# Mutating a minibinder against a DUF2384 protein

The target, a DUF2384 domain-containing protein from Pseudomonadota: MAGQLQDVSIPHDVQERTALVTFIKIAEAWGLTTDQQIVLLGAPARSTFFKWKKEGGAIPSDTLERISHVFSIYKCLNILFPDPQRADQWIKRENKYWHGRSALDHMMKGRMADLIDVRRYLDAQRGG

The starting 94-residue minibinder: MKLTKEIKDELENYLEKLQEKYGKSDFGKMLILFAFADVLADYFPDLKKDLEKIFDKEIEEYIKTADKDFPEIAKEALKKVFEKIEKKQEKEEK

Predicted complex (target, then binder):
């Protein structure tokens, strides 16, 4: 086995950069306000959020997990909806499952479980 | 560094190992793309900006695709990267 590349553990700073770039792309596609983005990320201080965007920084593991759920939601939507505009708009549409509120409204409650609820809902729509 | 057959084989094996460890989740697949771009930039530091442009495009394409075939998508992306590195190195030797 090649000695320099046998360690396949991805460095934590790469994980942080991956998460942030991914989240920003999704936030733009969904048309999220700064306040909505902060809630999804676990309510970091606004200055911390802007520092992450400008120069990176230490991102809490809770925030990394939130981003992974957000990305899974985004990918699932792009699988379910061939039209990219419909996929991107879905998060804001009223939904009977949440009693007329959107999935985004549900996620704005701010808990990790609220993100997981939306991910599970979409996984069920894919049949699995 | 010169892109030789031995270096290609080493990088392809590394990609396979990354897929074994991280390739089961959507976020893990994104990690593979970012991590691999960093490894290539370490091997070919003079091409860092070119590699960043290539991988930015591949990341955007991955975000938008259904990813049942991520291992094949990743292999094709690597093939495109190797071709661009070889073409650039051939031009610089002239």
């Amino acid at each position: 086995m090649a000695g320099q590349l046998q360690d396949v553990s991805i460095p934590h700073d790469v994980q942080e950069r991956t998460a942030l770039v991914t989240f920003i792309k999704i936030a733009e596609a969904w048309g999220l306000t700064t306040d909505q983005q902060i809630v999804l990320l676990g309510a970091p201080a606004r200055s911390t959020f802007f520092k992450w965007k400008k120069e990176g920084g230490a991102i809490p593991s809770d925030t990394l997990e939130r981003i992974s759920h957000v990305f899974s939601i985004y990918k699932c939507l792009n699988i379910l909806f061939p039209d990219p505009q419909r996929a991107d708009q879905w998060i804001k549409r009223e939904n009977k499952y949440w009693h007329g509120r959107s999935a985004l409204d549900h996620m704005m409650k701010g808990r990790m479980a609220d993100l997981i609820d939306v991910r599970r809902y979409l996984d069920a729509q894919r049949g699995g | 560094m010169k892109l030789t057959k031995e270096i290609k084989d080493e990088l392809e094996n590394y990609l396979e190992k990354l897929q074994e460890k991280y390739g089961k989740s959507d976020f893990g697949k994104m990690l593979i793309l970012f991590a691999f771009a960093d490894v290539l930039a370490d091997y070919f530091p003079d091409l860092k900006k070119d590699l960043e442009k290539i991988f930015d495009k591949e990341i955007e394409e991955y975000i938008k695709t259904a990813d049942k075939d991520f291992p094949e998508i990743a292999k094709e992306a690597l093939k495109k990267v190797f071709e661009k590195i070889e073409k650039k190195q051939e031009k610089e030797e002239k």

The site combines the target's N-terminal loop, M1 to I10, with a helical surface that includes T18, T22, F71 and K75. Binder helix 1 follows the loop, helix 3 lies against the helical surface, and helix 2 reaches both. All structures and binding outcomes here are computed, not measured.

## Round 1: L31A

Should I expect L31A to leave binding intact, or change it?

Prediction: Change it, much for the worse. Binder L31, in helix 2, rests against target I10, Q15 and T18. Alanine no longer reaches Q15 and probably leaves a hollow where leucine buries nonpolar surface.

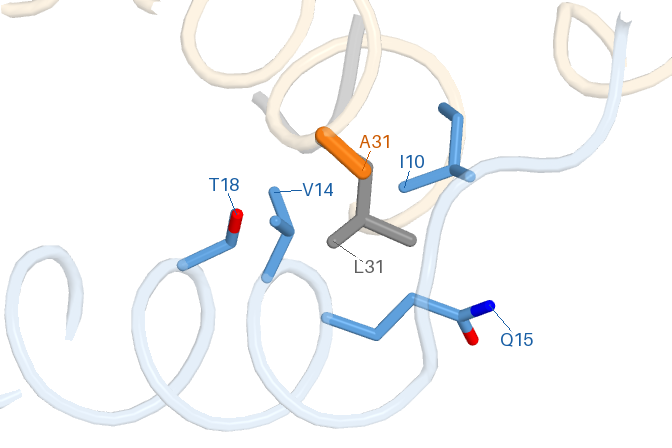
L31A beside target I10, Q15 and T18, with the old side chain gray, the new one orange and target residues blue. The close-ups each come from a single predicted structure, whose polar contacts are dashed; the text counts only contacts that most of the models share.

## Round 2: K64R

How does K64R look for binding?

Prediction: Unremarkable, with binding about the same. In helix 3, lysine only grazes target N78. Arginine hydrogen-bonds to target Y74 and N78 and forms a salt bridge with D88, perhaps gaining little because water competes for these groups.

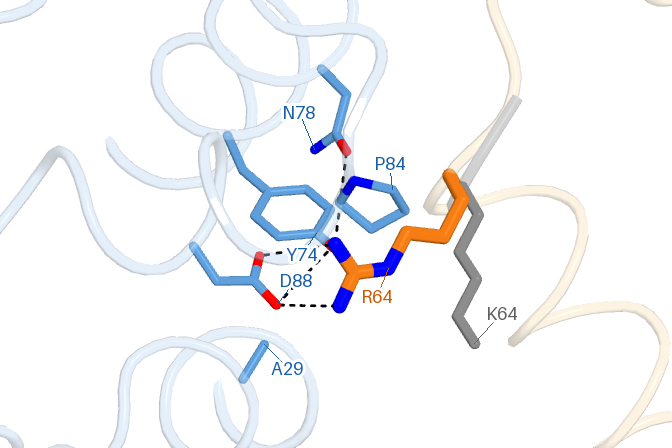
K64R with target Y74, N78 and D88.

## Round 3: L11M + Y22F

I'm curious: does L11M + Y22F hold the target more firmly than the best design so far?

Prediction: No, less firmly. In helix 1, either side chain at 11 only brushes target L5. Phenylalanine at 22 still meets target S9 and I10 but lacks the hydroxyl that bonds to the backbone of V8 and I10. That loss is the likelier cause, though it is not tested alone.

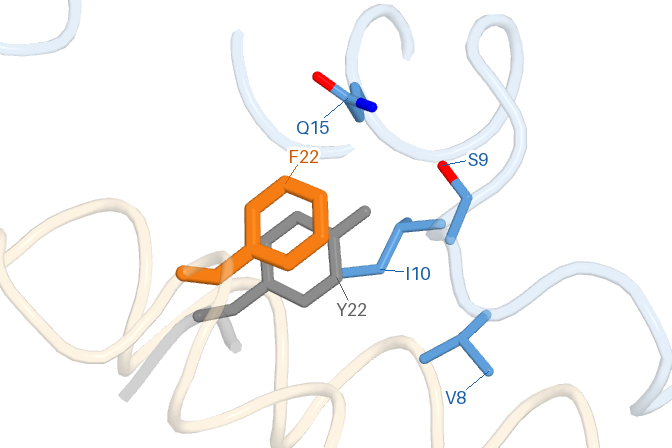
Y22F with target V8, S9 and I10.

## Round 4: Y62Q + D67Q

How would Y62Q + D67Q change engagement with the target?

Prediction: It weakens engagement greatly. Binder Y62, in helix 3, lies against target F71 and K75, while D67, in the following loop, skims K75. The variant cannot be placed reliably, so its contacts are unknown. Losing the aromatic ring may matter most.

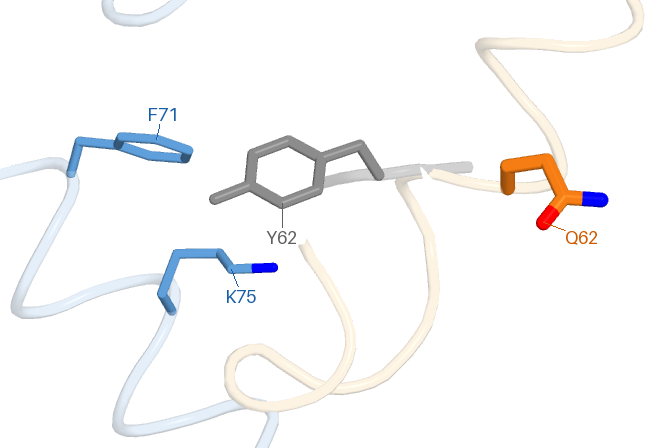
Y62Q, laid onto the earlier design's pose, with target F71 and K75.

## Round 5: F27L

Does the F27L variant outperform the best design so far at binding?

Prediction: No, it underperforms. Binder F27, in helix 2, covers target T18 and A19. Leucine keeps A19 and reaches S68 but leaves T18, suggesting that a flat ring fits this surface better than a branched chain.

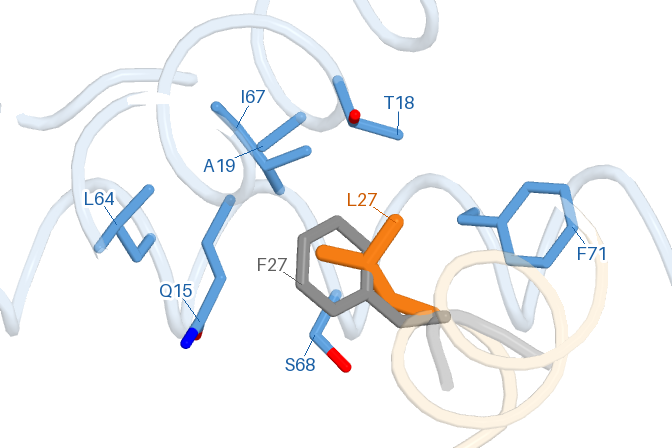
F27L with target T18, A19 and S68.

## Round 6: L18V + D67Y

Should I expect L18V + D67Y to preserve binding, or change it?

Prediction: Change it, for the worse. Binder L18, in helix 1, spans target V8 and I10, whereas the shorter valine reaches only V8. Tyrosine at 67 gives up a faint touch on target K75 and finds no lasting partner. Either mutation could be responsible.

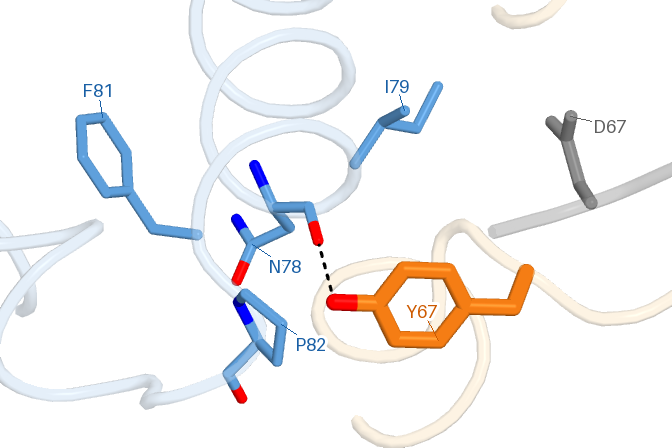
D67Y near target N78 and I79, with the old binder laid onto the new pose.

## Round 7: E10A

How does E10A look for binding?

Prediction: Unremarkable, with little change. Glutamate in helix 1 leans on target A2 and L5, and alanine keeps only a light touch on L5. Binder L11 now meets that leucine, possibly compensating.

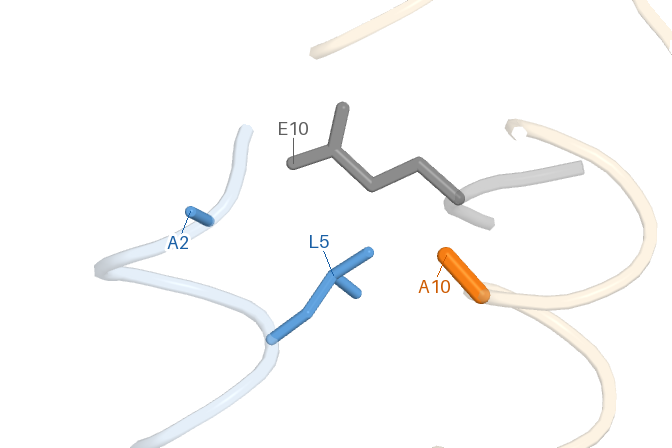
E10A with target A2 and L5.

## Round 8: Y22L + M30W

Is the target bound more firmly with Y22L + M30W than by the best design so far?

Prediction: No, far less firmly. Leucine at 22 retains target I10 but loses S9 and the backbone hydrogen bonds. In helix 2, tryptophan keeps methionine's contacts with target T22 and F71, adding T18 and a hydrogen bond to T22. Binder F27 loses T18, so crowding may compound a looser hold on the loop.

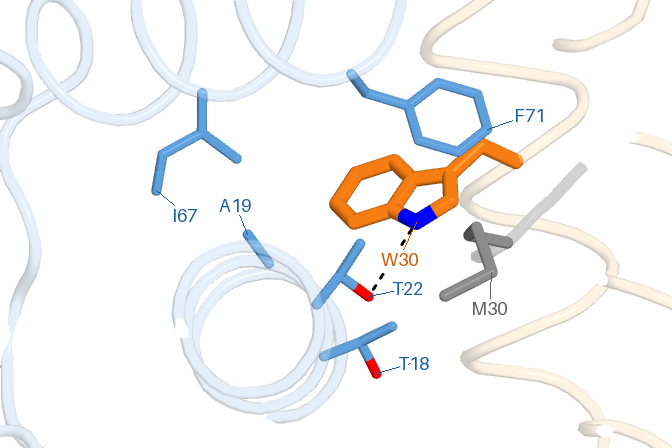
M30W with target T18, T22 and F71.

## Round 9: I59L

How would I59L change engagement with the target?

Prediction: It weakens engagement. This helix 3 position trades a glancing contact with target K25 for one with F71. Meanwhile, binder F27, L31 and F34 lose target T18, I10 and R17, respectively, hinting that the new shape disturbs how helix 2 sits.

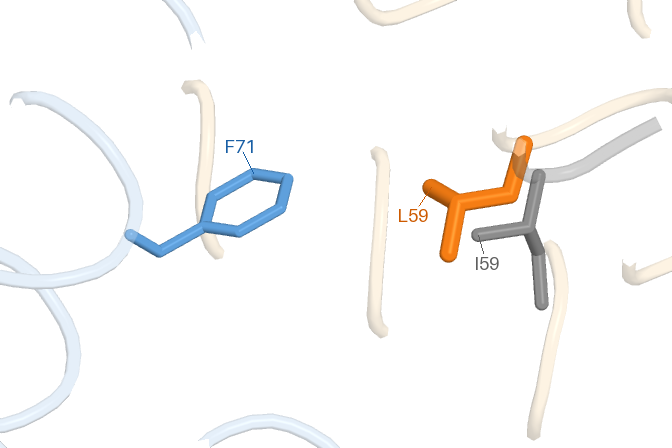
I59L near target F71, with the old binder laid onto the new pose.

## Round 10: V39T

Does V39T outperform the best design so far at binding?

Prediction: No, they perform about alike. Valine and the similarly shaped threonine both just reach target L5 from helix 2. A hydroxyl seems tolerable at this margin, although some contacts elsewhere lapse.

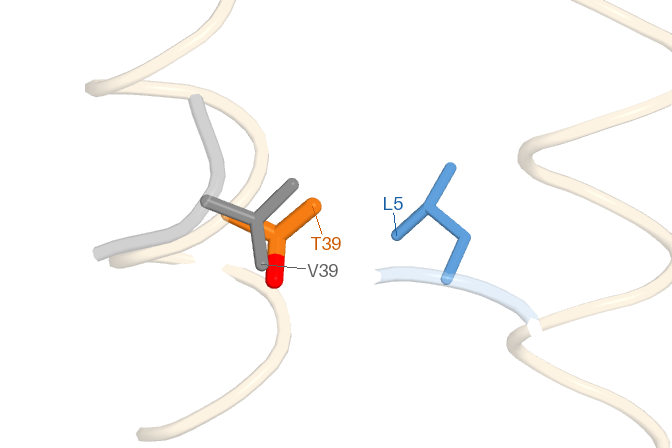
V39T with target L5.

## Round 11: Y22V + F34Y

Should I expect Y22V + F34Y to leave binding intact, or change it?

Prediction: Change it, for the worse. Valine at 22 keeps only target I10 and cannot supply tyrosine's hydrogen bonds. Binder F34, in helix 2, spreads across target R17, T18 and V21, but tyrosine there retains just T18. Both losses could contribute.

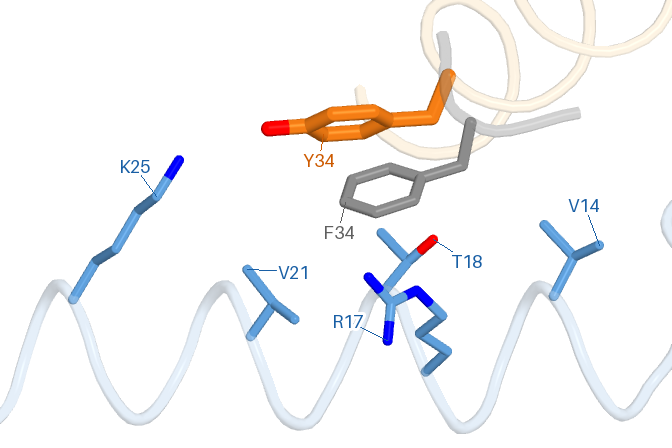
F34Y with target R17, T18 and V21.

## Round 12: D26L + F34Y

How does D26L + F34Y look for binding?

Prediction: Very poor; binding deteriorates sharply. Binder D26, in helix 2, sits against target F71 and K75, and leucine removes its negative charge beside that lysine. F34Y adds a hydroxyl to the ring facing target V21. No dependable pose emerges to separate their effects.

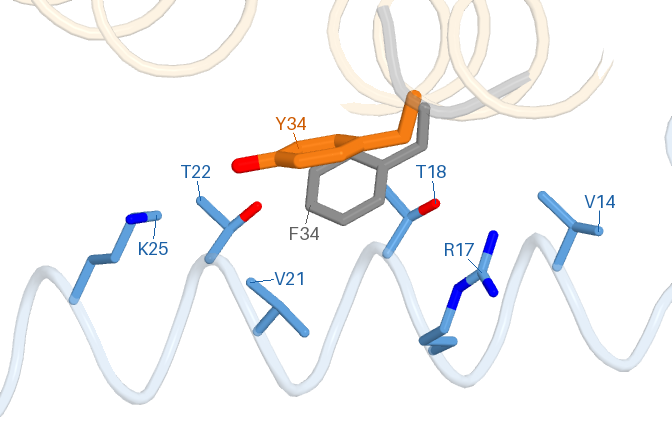
F34Y with target R17, V21 and K25.

## Round 13: D26T

I'm curious whether D26T holds the target more firmly than the best design so far.

Prediction: No, less firmly. Threonine loses target F71 and scarcely reaches K75, while binder Y62 also stops resting against K75. Aspartate's shape and charge may both suit this spot, consistent with the D26L pair.

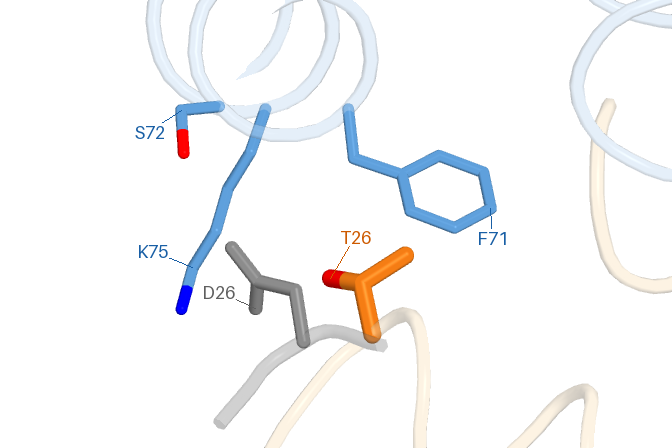
D26T with target F71, S72 and K75.

## Round 14: A77L

How would A77L change engagement with the target?

Prediction: It strengthens engagement, and A77L is carried forward. Neither side chain at this helix 4 position makes lasting contact with the target, so the contacts do not explain the gain. Leucine might stabilize the binder's own fold.

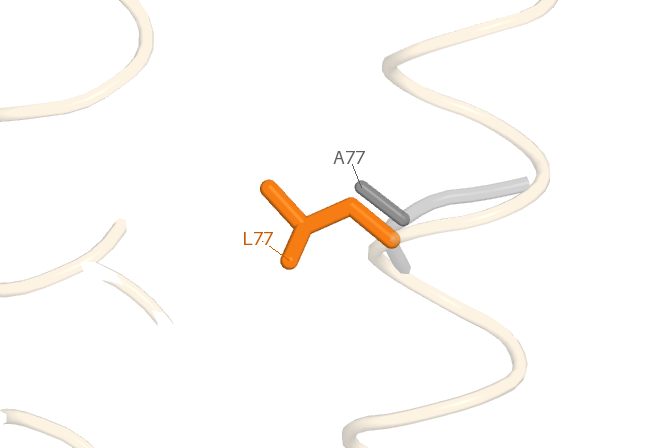
A77L, with no target residue close enough to be drawn.

## Round 15: F27L

Does adding F27L outperform the best design so far, which now carries A77L?

Prediction: No, it underperforms. Phenylalanine here meets target T18, A19 and S68. Leucine exchanges them for F71, which binder Y62 no longer contacts. Again, the ring appears to fit better.

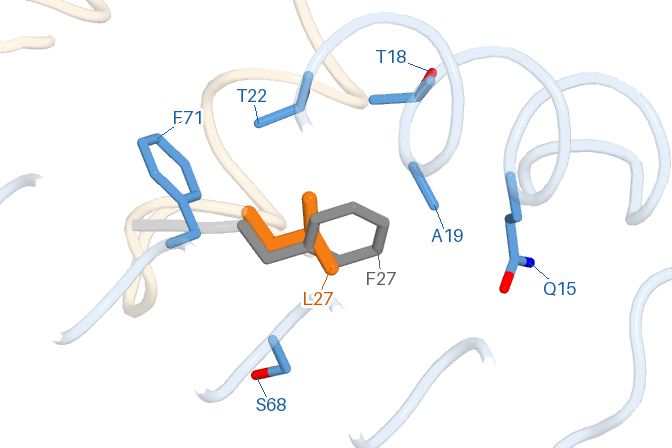
F27L with target T18, A19, S68 and F71.

## Round 16: L18M + I63M

Should I expect L18M + I63M to leave binding as it is, or change it?

Prediction: Change it, for the better, and both mutations are kept alongside A77L. Methionine at 18 preserves leucine's contacts with target V8 and I10. At 63, in helix 3, it keeps target K25 and Y74 and regains F71, which isoleucine touches in the starting design but not after A77L. Flexible nonpolar chains may settle more snugly, though neither mutation can take sole credit.

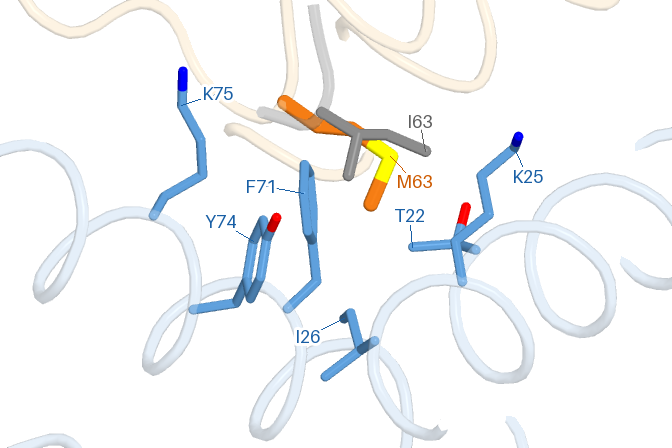
I63M with target K25, F71 and Y74.

## Round 17: F27L

How does F27L look for binding with the new methionines in place?

Prediction: Poor; binding deteriorates. Leucine keeps target A19 and S68 and adds T22, I67 and F71, but again leaves T18. Binder D38 also loses its salt bridge to target R17. Touching more residues need not mean fitting better.

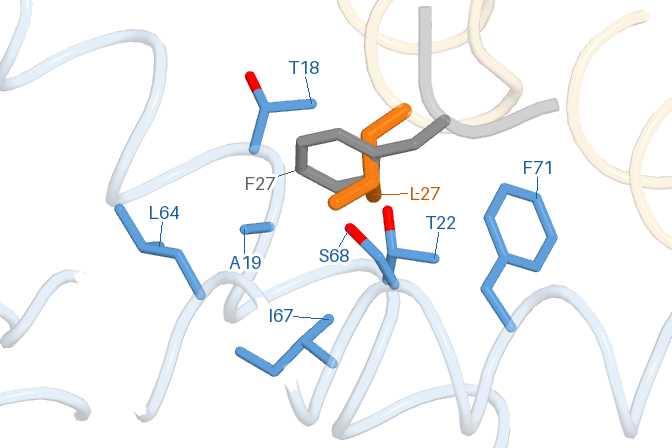
F27L with target T18, A19, T22, I67, S68 and F71.

## Round 18: Y14F + L31R

Does Y14F + L31R bind the target more firmly than the best design so far?

Prediction: No, less firmly. In helix 1, phenylalanine preserves tyrosine's contacts with target L5 and V8. Arginine at 31 keeps target T18 and hydrogen-bonds to Q15 but loses I10. A charge in this nonpolar spot is the likelier problem, though the mutations are not separated.

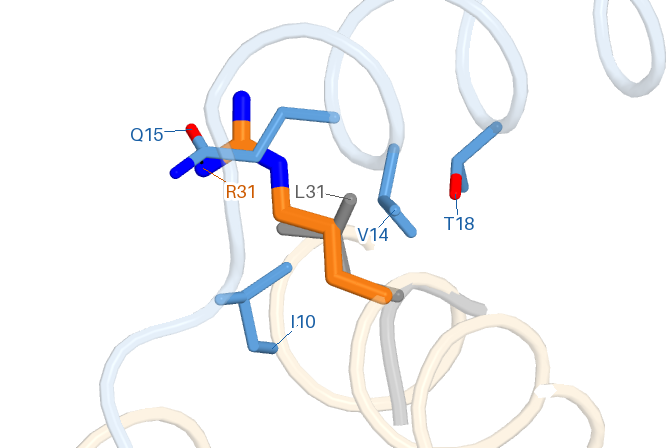
L31R with target I10, Q15 and T18.

## What this target wants

The overall best design carries L18M + I63M + A77L and is predicted to bind far better than the start: MKLTKEIKDELENYLEKMQEKYGKSDFGKMLILFAFADVLADYFPDLKKDLEKIFDKEIEEYMKTADKDFPEIAKELLKKVFEKIEKKQEKEEK

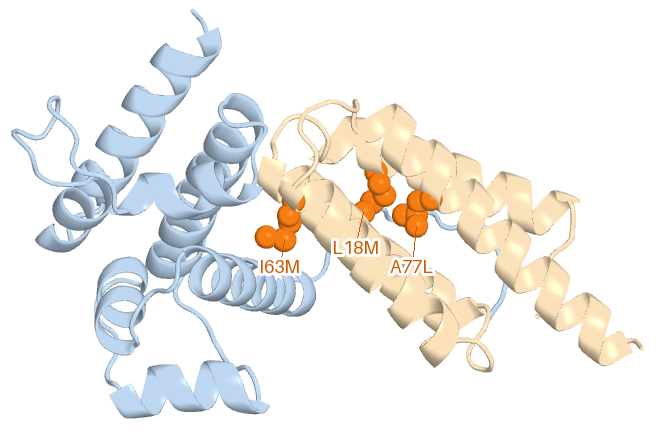
The final complex, with the target pale blue, the binder pale orange and side chains that differ from the start as orange spheres.

Along the target's N-terminal loop, the predictions favor nonpolar cover from binder Y14, M18 and L31, with Y22 hydrogen-bonding to the target backbone. Over target T18 and its neighbors, they favor phenylalanine at binder 27 and, less certainly, at 34. Around target F71, Y74 and K75, they favor binder D26, M30, Y62 and M63. Binder D38, E60 and K64 add modelled salt bridges to target R17, K25 and D88. Away from the interface, L77 is favored, while peripheral positions 10 and 39 tolerate the substitutions tried.

The predictions argue against L31A, D26T, I59L and, repeatedly, F27L. On evidence from paired mutations only, they also discourage replacing binder Y22 or Y62, shortening 18, enlarging 30, adding a hydroxyl at 34 or placing a charge at 31.